The target was a family 2 glycosyl transferase from Phyllobacteriaceae, possibly a single domain of it. Its site was a largely helical surface mixing nonpolar and charged side chains, and the binder was a 112-residue nanobody. All structures and binding outcomes described here were computed rather than measured.

Target sequence: MLSVLVPTHNNEDRLAQMLPDLVRHAVSGAISDVIVLDGGSSDETVRVGEIAGCTIIDASGADMPAVLDAARGLWLLILPPGARLVGDWLATVEAHINAPAGAAGAARFRLARDPGLSLWARLFKRRGPAGPFGRGFLISKAQAQALSRPGMTLDALPRGVAVRTLRAGLLPPASR

Starting nanobody: EVQLVESGGGLVQAGGSLRLSCVASGISFSGLGVAWYRQPPGNERDWVATILGSFEFPADSVKGRFTVSRDNAKNTLYLQMNSLEPEDTATYYCWDGLYDIWGQGTLVTVSS

The predicted pose of the binder on its target:
Amino acid sequence: MLSVLVPTHNNEDRLAQMLPDLVRHAVSGAISDVIVLDGGSSDETVRVGEIAGCTIIDASGADMPAVLDAARGLWLLILPPGARLVGDWLATVEAHINAPAGAAGAARFRLARDPGLSLWARLFKRRGPAGPFGRGFLISKAQAQALSRPGMTLDALPRGVAVRTLRAGLLPPASR
Amino acid sequence: EVQLVESGGGLVQAGGSLRLSCVASGISFSGLGVAWYRQPPGNERDWVATILGSFEFPADSVKGRFTVSRDNAKNTLYLQMNSLEPEDTATYYCWDGLYDIWGQGTLVTVSS
Repeated sequence: MLSVLVPTHNNEDRLAQMLPDLVRHAVSGAISDVIVLDGGSSDETVRVGEIAGCTIIDASGADMPAVLDAARGLWLLILPPGARLVGDWLATVEAHINAPAGAAGAARFRLARDPGLSLWARLFKRRGPAGPFGRGFLISKAQAQALSRPGMTLDALPRGVAVRTLRAGLLPPASR
Repeated sequence: EVQLVESGGGLVQAGGSLRLSCVASGISFSGLGVAWYRQPPGNERDWVATILGSFEFPADSVKGRFTVSRDNAKNTLYLQMNSLEPEDTATYYCWDGLYDIWGQGTLVTVSS
């Protein structure tokens, strides 16, 4: 049971690419909700999220307690806009979530390889999106609540948290 | 069995127009996640447009030139491509996100 959280700022194209894939998992019930945490977009980012059925939160007026109150899942999966999880990622996440007590900590994904890239392009485009969520970030709601402080931003959440790398991949958003 | 089949590709001069079709069998197109992608020769597959419900979201590179429509009676998506440029040369694919299936593609070549 996952809440997927996507921090956005002027990402209409990336969000439009990402959401159809995520909606499949919401229809199946594996994802409880998708939250767009929007940093004041001036393009169609918010409208894309609304049409896809996402919960929209204004990042300028929200902190970690507000995000946690909105999230319906027992686990948070934070993805950069336009990222695509590949392989058996859902089975991998479910195995992690259901691990025996003490083994189910925070996690991230591997950066996946785009099979259509040339070797040269792979060397120069293998970096994921910048920031603390470039390889995704999976954390229980309980752990996030324990770390949460009034006024805390989402970017602060991974600080000082032990993070395991899952075997499933994250494909970064395609360049233009 | 579930299948998407694109058609309507071909050779066209710059400035011309072309309409692609994508026919689904074994499923009805979902209202929640259908898209057109294209793969230029020797390059990565690029996103062209997504259709969510009754709304289309085209990529910036094709905005104003390409439009998407749907004929539910024929279980068919259309991509109307106007003001074509050589940079639009690619194999065009349709994709249904609910079932995570792709068509086999149709080649569009835009000559100068």

Numbering runs sequentially along each chain, without an antibody scheme. Initially, the nanobody's CDR1 met target Val23, its CDR2 lay against Ala16, Arg47, Val48 and Ile51, and its CDR3 reached Pro20, Asp21, Arg24 and Val27.

## Variant 1: G33W

Judged against the starting design, G33W was predicted to confer greatly diminished binding. Gly33, in CDR1, had only grazed target Pro20, and with tryptophan no reliable binding arrangement emerged. The indole ring probably had too little room.

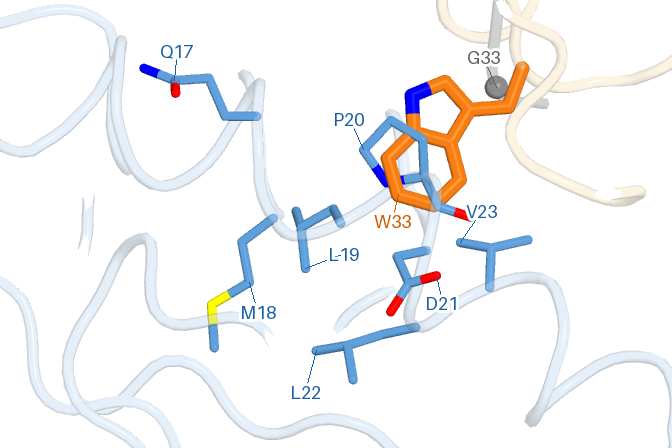
G33W laid onto the earlier pose near target Pro20 and Val23, with the old side chain gray, the new one orange and target residues blue. The close-ups each come from a single predicted structure, whose polar contacts are dashed; the discussion ignores those that don't recur across predictions.

## Variant 2: W95D+G97W

W95D+G97W likely made the nanobody a looser binder. In CDR3, Trp95 had rested on target Pro20 and Asp21, while Gly97's backbone hydrogen-bonded to Arg24. The variant could not be placed confidently. An acid near Asp21 and added bulk at 97 were both plausible causes.

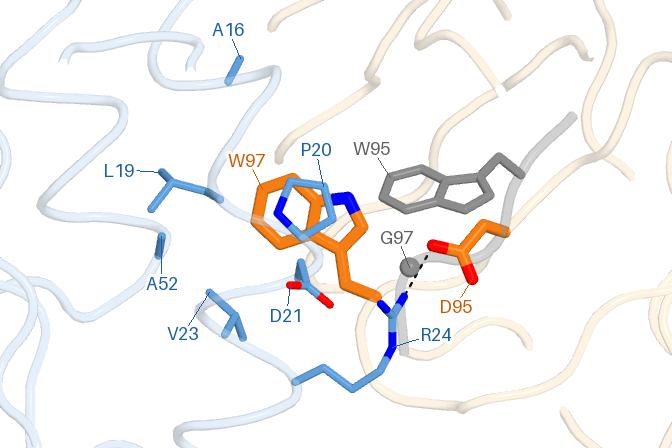
W95D+G97W near target Pro20, Asp21 and Arg24.

## Variant 3: G97A

The predicted effect of G97A on binding was an improvement, and it became the running best. Alanine kept the backbone hydrogen bond to target Arg24 and added contact with Pro20, suggesting that its methyl filled a small gap. Binder Leu32 gained Arg24 and Val27, and Phe57 gained Ala16, although Leu98 left Val27.

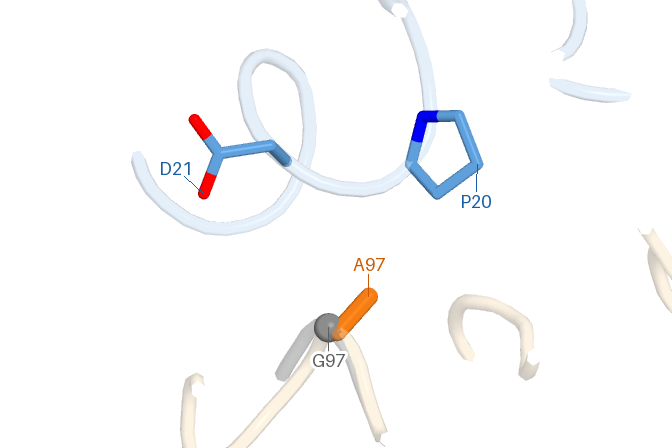
G97A beside target Pro20 and Asp21.

## Variant 4: L98Y+D100W

Against the running best, L98Y+D100W conferred sharply diminished predicted binding. In CDR3, Leu98 had only brushed target Arg24, whereas Asp100 formed a salt bridge with it, despite lying near acidic Asp21. No dependable pose remained, perhaps because the charge pair was lost or the two rings crowded the loop.

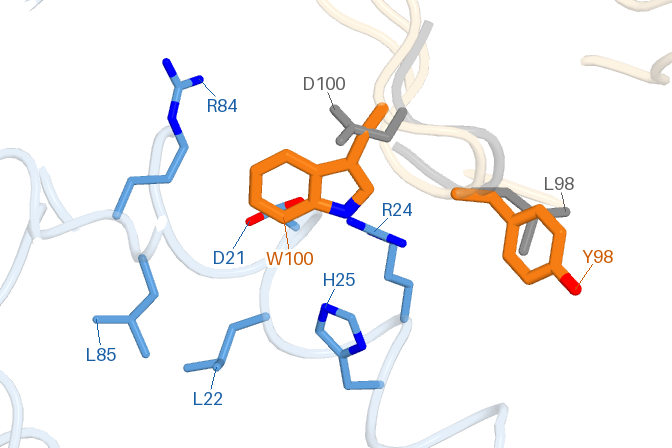
L98Y+D100W laid onto the earlier pose near target Asp21 and Arg24.

## Variant 5: L32Y+A97H

L32Y+A97H likely produced a much looser binder. Leu32 of CDR1 had touched target Arg24 and Val27, and Ala97 had sat against Pro20, but the variant's placement was uncertain. Either ring may have been too large for these close contacts.

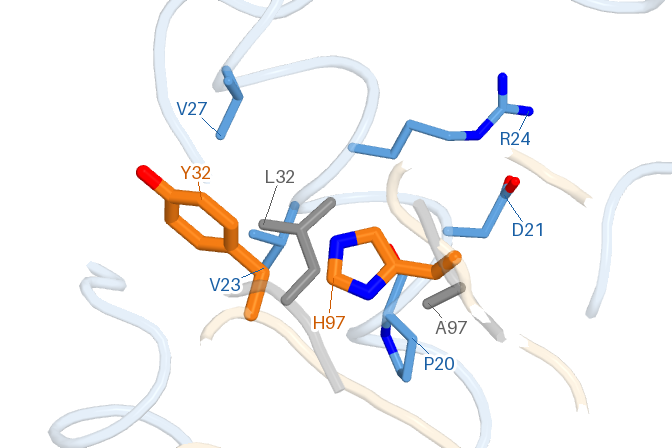
L32Y+A97H near target Pro20, Arg24 and Val27.

## Variant 6: T50L

The computed effect of T50L was a large reduction in binding. Thr50, in CDR2, had hydrogen-bonded to the backbone of target Ala16. Leucine is larger and lacks a hydroxyl, which may explain why no convincing complex formed.

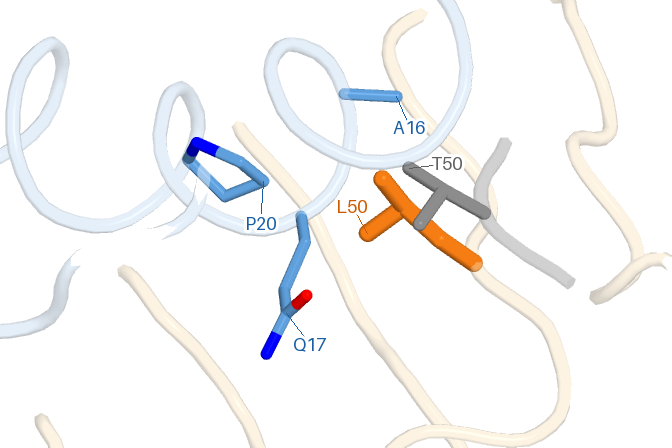
T50L beside target Ala16, Gln17 and Pro20.

## Variant 7: E56P+F57V

Judged against the running best, E56P+F57V was predicted to confer improved binding, and both CDR2 changes were carried forward alongside G97A. Neither residue at 56 touched the target steadily. Valine at 57 retained target Ala16 but gave up Val48 and Ile51, while binder Phe55 gained target Glu44 and Val48. Binder Leu32 left Arg24, Leu52 left Ile51, and Asp60 moved away from the like charge of Glu12. Proline may have stiffened the loop, or valine let it settle, but neither was tested alone.

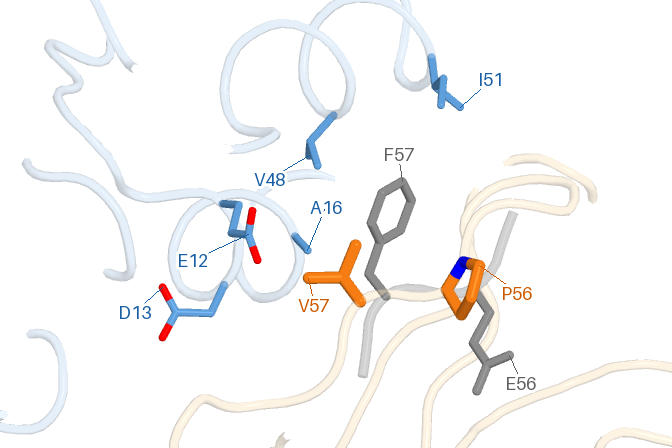
E56P+F57V near target Ala16, Val48 and Ile51.

## Variant 8: G33A+F55L

G33A+F55L likely left binding neither tighter nor looser and was not adopted. Ala33 packed against target Pro20, which glycine had scarcely reached. Leu55 kept target Arg47, Val48 and Ile51 but lost Glu44, and binder Leu32 lost Val27. Both substitutions appeared to fit without a net benefit.

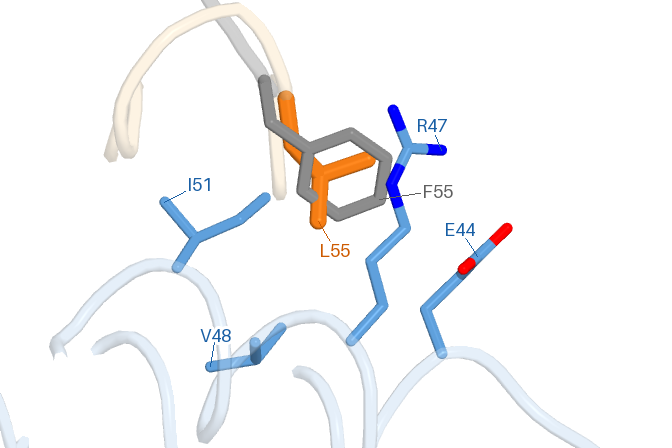
F55L against target Glu44, Arg47, Val48 and Ile51.

## Variant 9: F55R+V57L

The modelled effect of F55R+V57L was a steep reduction in binding. Arg55 kept only target Ile51 of phenylalanine's packing partners and brought positive charge near Arg47. Leu57 added Val48 to its Ala16 contact, and binder Asp60 again approached Glu12. Repulsion and lost packing at 55 seemed the likelier explanation, though unproven.

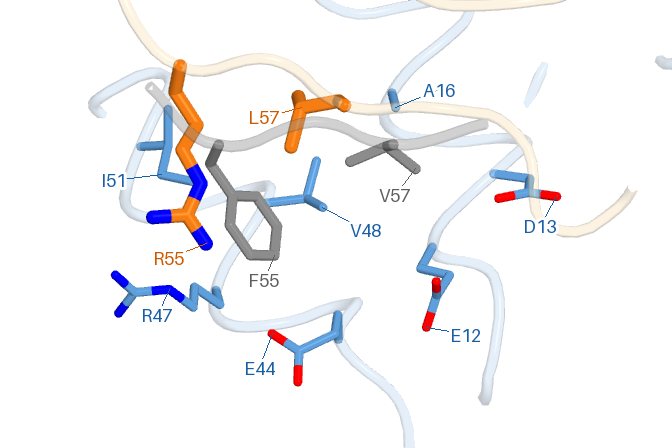
F55R+V57L near target Ala16, Arg47, Val48 and Ile51.

## Variant 10: D100Y

Relative to the running best, D100Y conferred diminished predicted binding. Tyrosine still lay against target Arg24 but could not form aspartate's salt bridge, and binder Leu32 lost Val27. Packing alone apparently did not replace the charge pair.

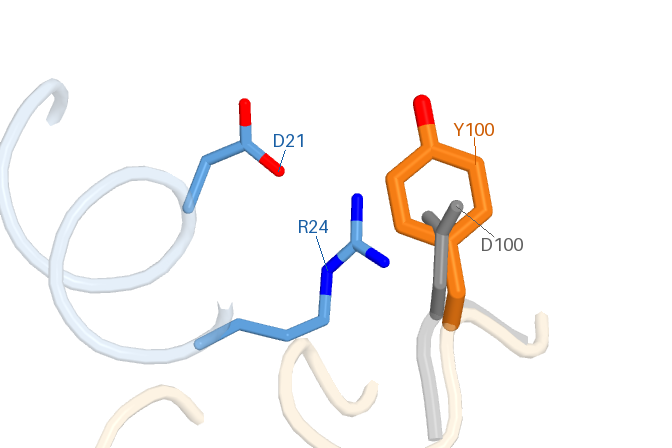
D100Y beside target Asp21 and Arg24.

## Variant 11: T50Y

T50Y likely made the nanobody a far looser binder, and no trustworthy pose was found. Tyrosine has a hydroxyl, but probably held it too far out to reproduce threonine's bond to the target Ala16 backbone. As with leucine, size may also have mattered.

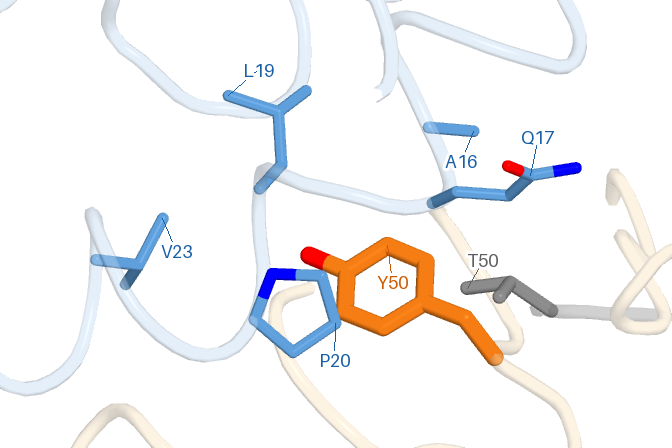
T50Y near target Ala16, Gln17 and Pro20.

## Variant 12: G33R

The expected effect of G33R was a large reduction in binding. Where glycine had skimmed target Pro20, arginine reached Val23, and binder Leu32 lost Val27. Together with the tryptophan and alanine variants, this suggested room for only a small residue.

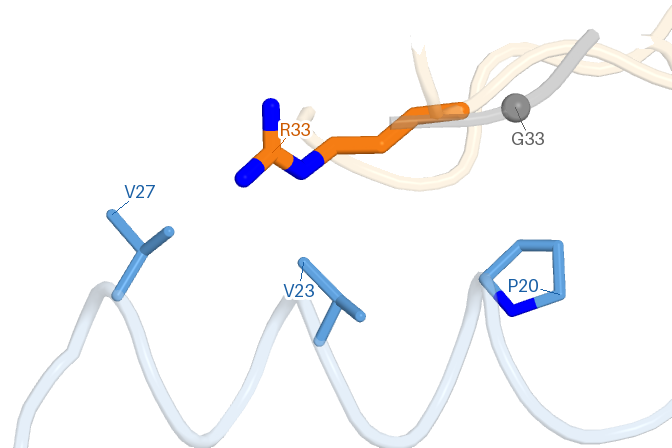
G33R near target Pro20, Val23 and Val27.

## Variant 13: F55L

Judged against the running best, F55L alone conferred no appreciable change in predicted binding and was set aside. Leucine again held target Arg47, Val48 and Ile51 without Glu44, while binder Leu52 gained Ala16. This patch seemed to need nonpolar surface, but not necessarily a ring.

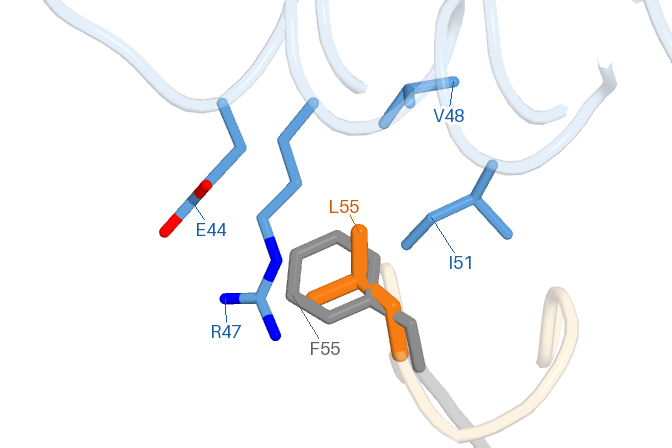
F55L beside target Glu44, Arg47, Val48 and Ile51.

## Variant 14: L52F+F55L

L52F+F55L likely gave a binder neither tighter nor looser, so the running best stood. In CDR2, Leu52 had touched only target Val48, whereas phenylalanine also reached Ala16, Pro20, Ile51 and Ala52. Leu55 preserved all of Phe55's partners. The contacts did not explain why this broader packing brought no gain.

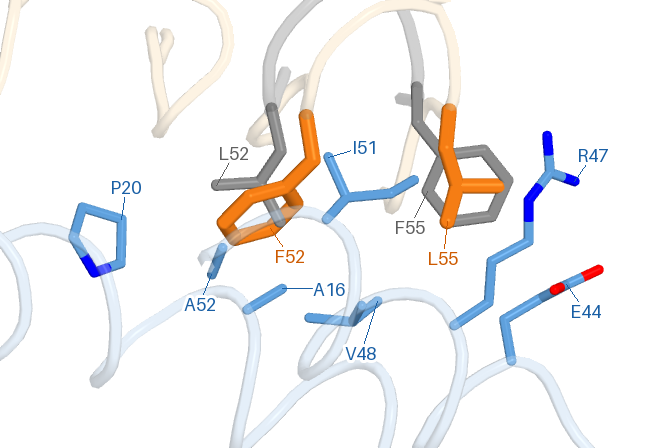
L52F+F55L among target Ala16, Pro20, Arg47, Val48 and Ile51.

## Variant 15: L52F+A59V

The predicted effect of L52F+A59V was neutral, and neither change was retained. Phe52 made the same extended contacts, but binder Phe55 lost target Val48, so the rings may have competed for it. Position 59, in CDR2, had no lasting target contact as alanine or valine.

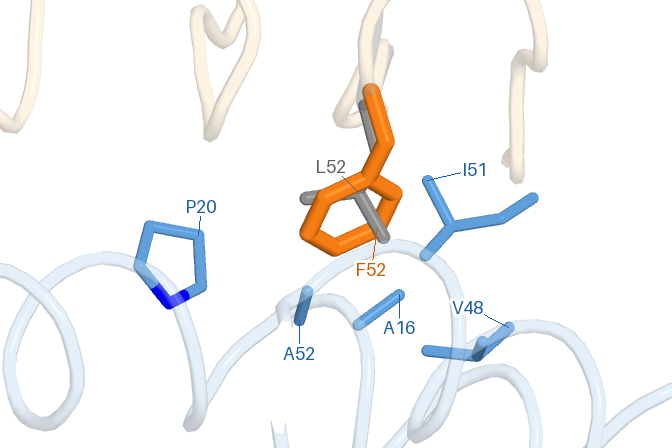
L52F among target Ala16, Pro20, Val48, Ile51 and Ala52.

## Variant 16: L32I

Against the running best, L32I conferred essentially no change in computed binding and was not kept. Isoleucine exchanged leucine's contact with target Val27 for Val23 and Arg24, apparently an even trade between similar aliphatic side chains.

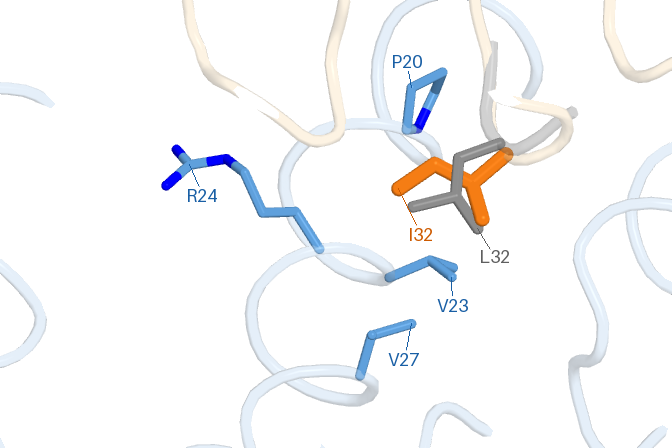
L32I near target Val23, Arg24 and Val27.

## The resulting design

The best design overall was variant 7, carrying E56P+F57V+G97A. It was predicted to bind far better than the starting nanobody, with moderate confidence in its modelled interface.

Final sequence: EVQLVESGGGLVQAGGSLRLSCVASGISFSGLGVAWYRQPPGNERDWVATILGSFPVPADSVKGRFTVSRDNAKNTLYLQMNSLEPEDTATYYCWDALYDIWGQGTLVTVSS

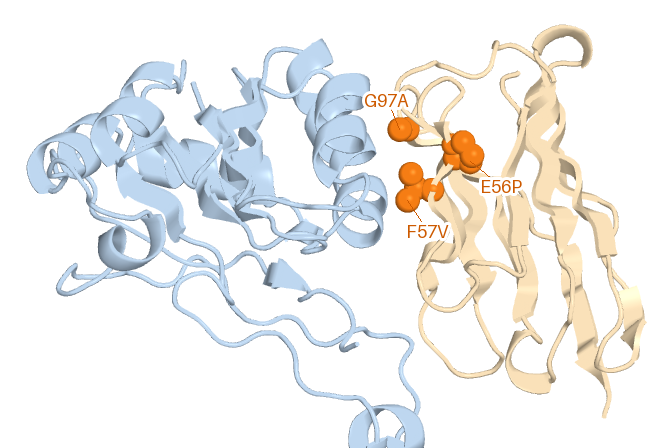
The final complex, with the target pale blue, the binder pale orange and side chains differing from the start as orange spheres.

The predictions favored a close fit along the target's helices. On the binder, they favored threonine at 50 to hydrogen-bond with Ala16, aspartate at 100 to pair with Arg24, and alanine at 97 against Pro20. The nonpolar patch at target Val48 and Ile51 accepted leucine or phenylalanine at binder positions 52 and 55, with Pro56 and Val57 favored as a pair. Position 32 accepted leucine or isoleucine. Binder Trp95 on Pro20 and Asp21, framework Trp47 on Asp13, Ala16 and Gln17, and Lys63 paired with Glu12 also carried the interface, although none was varied alone.

The predictions argued against large residues at binder positions 33 and 50 and against removing the acid at 100. Less certainly, since those changes came in pairs, they disfavored rings at 32 or 97, an acid at 95, and positive charge at 55 facing target Arg47.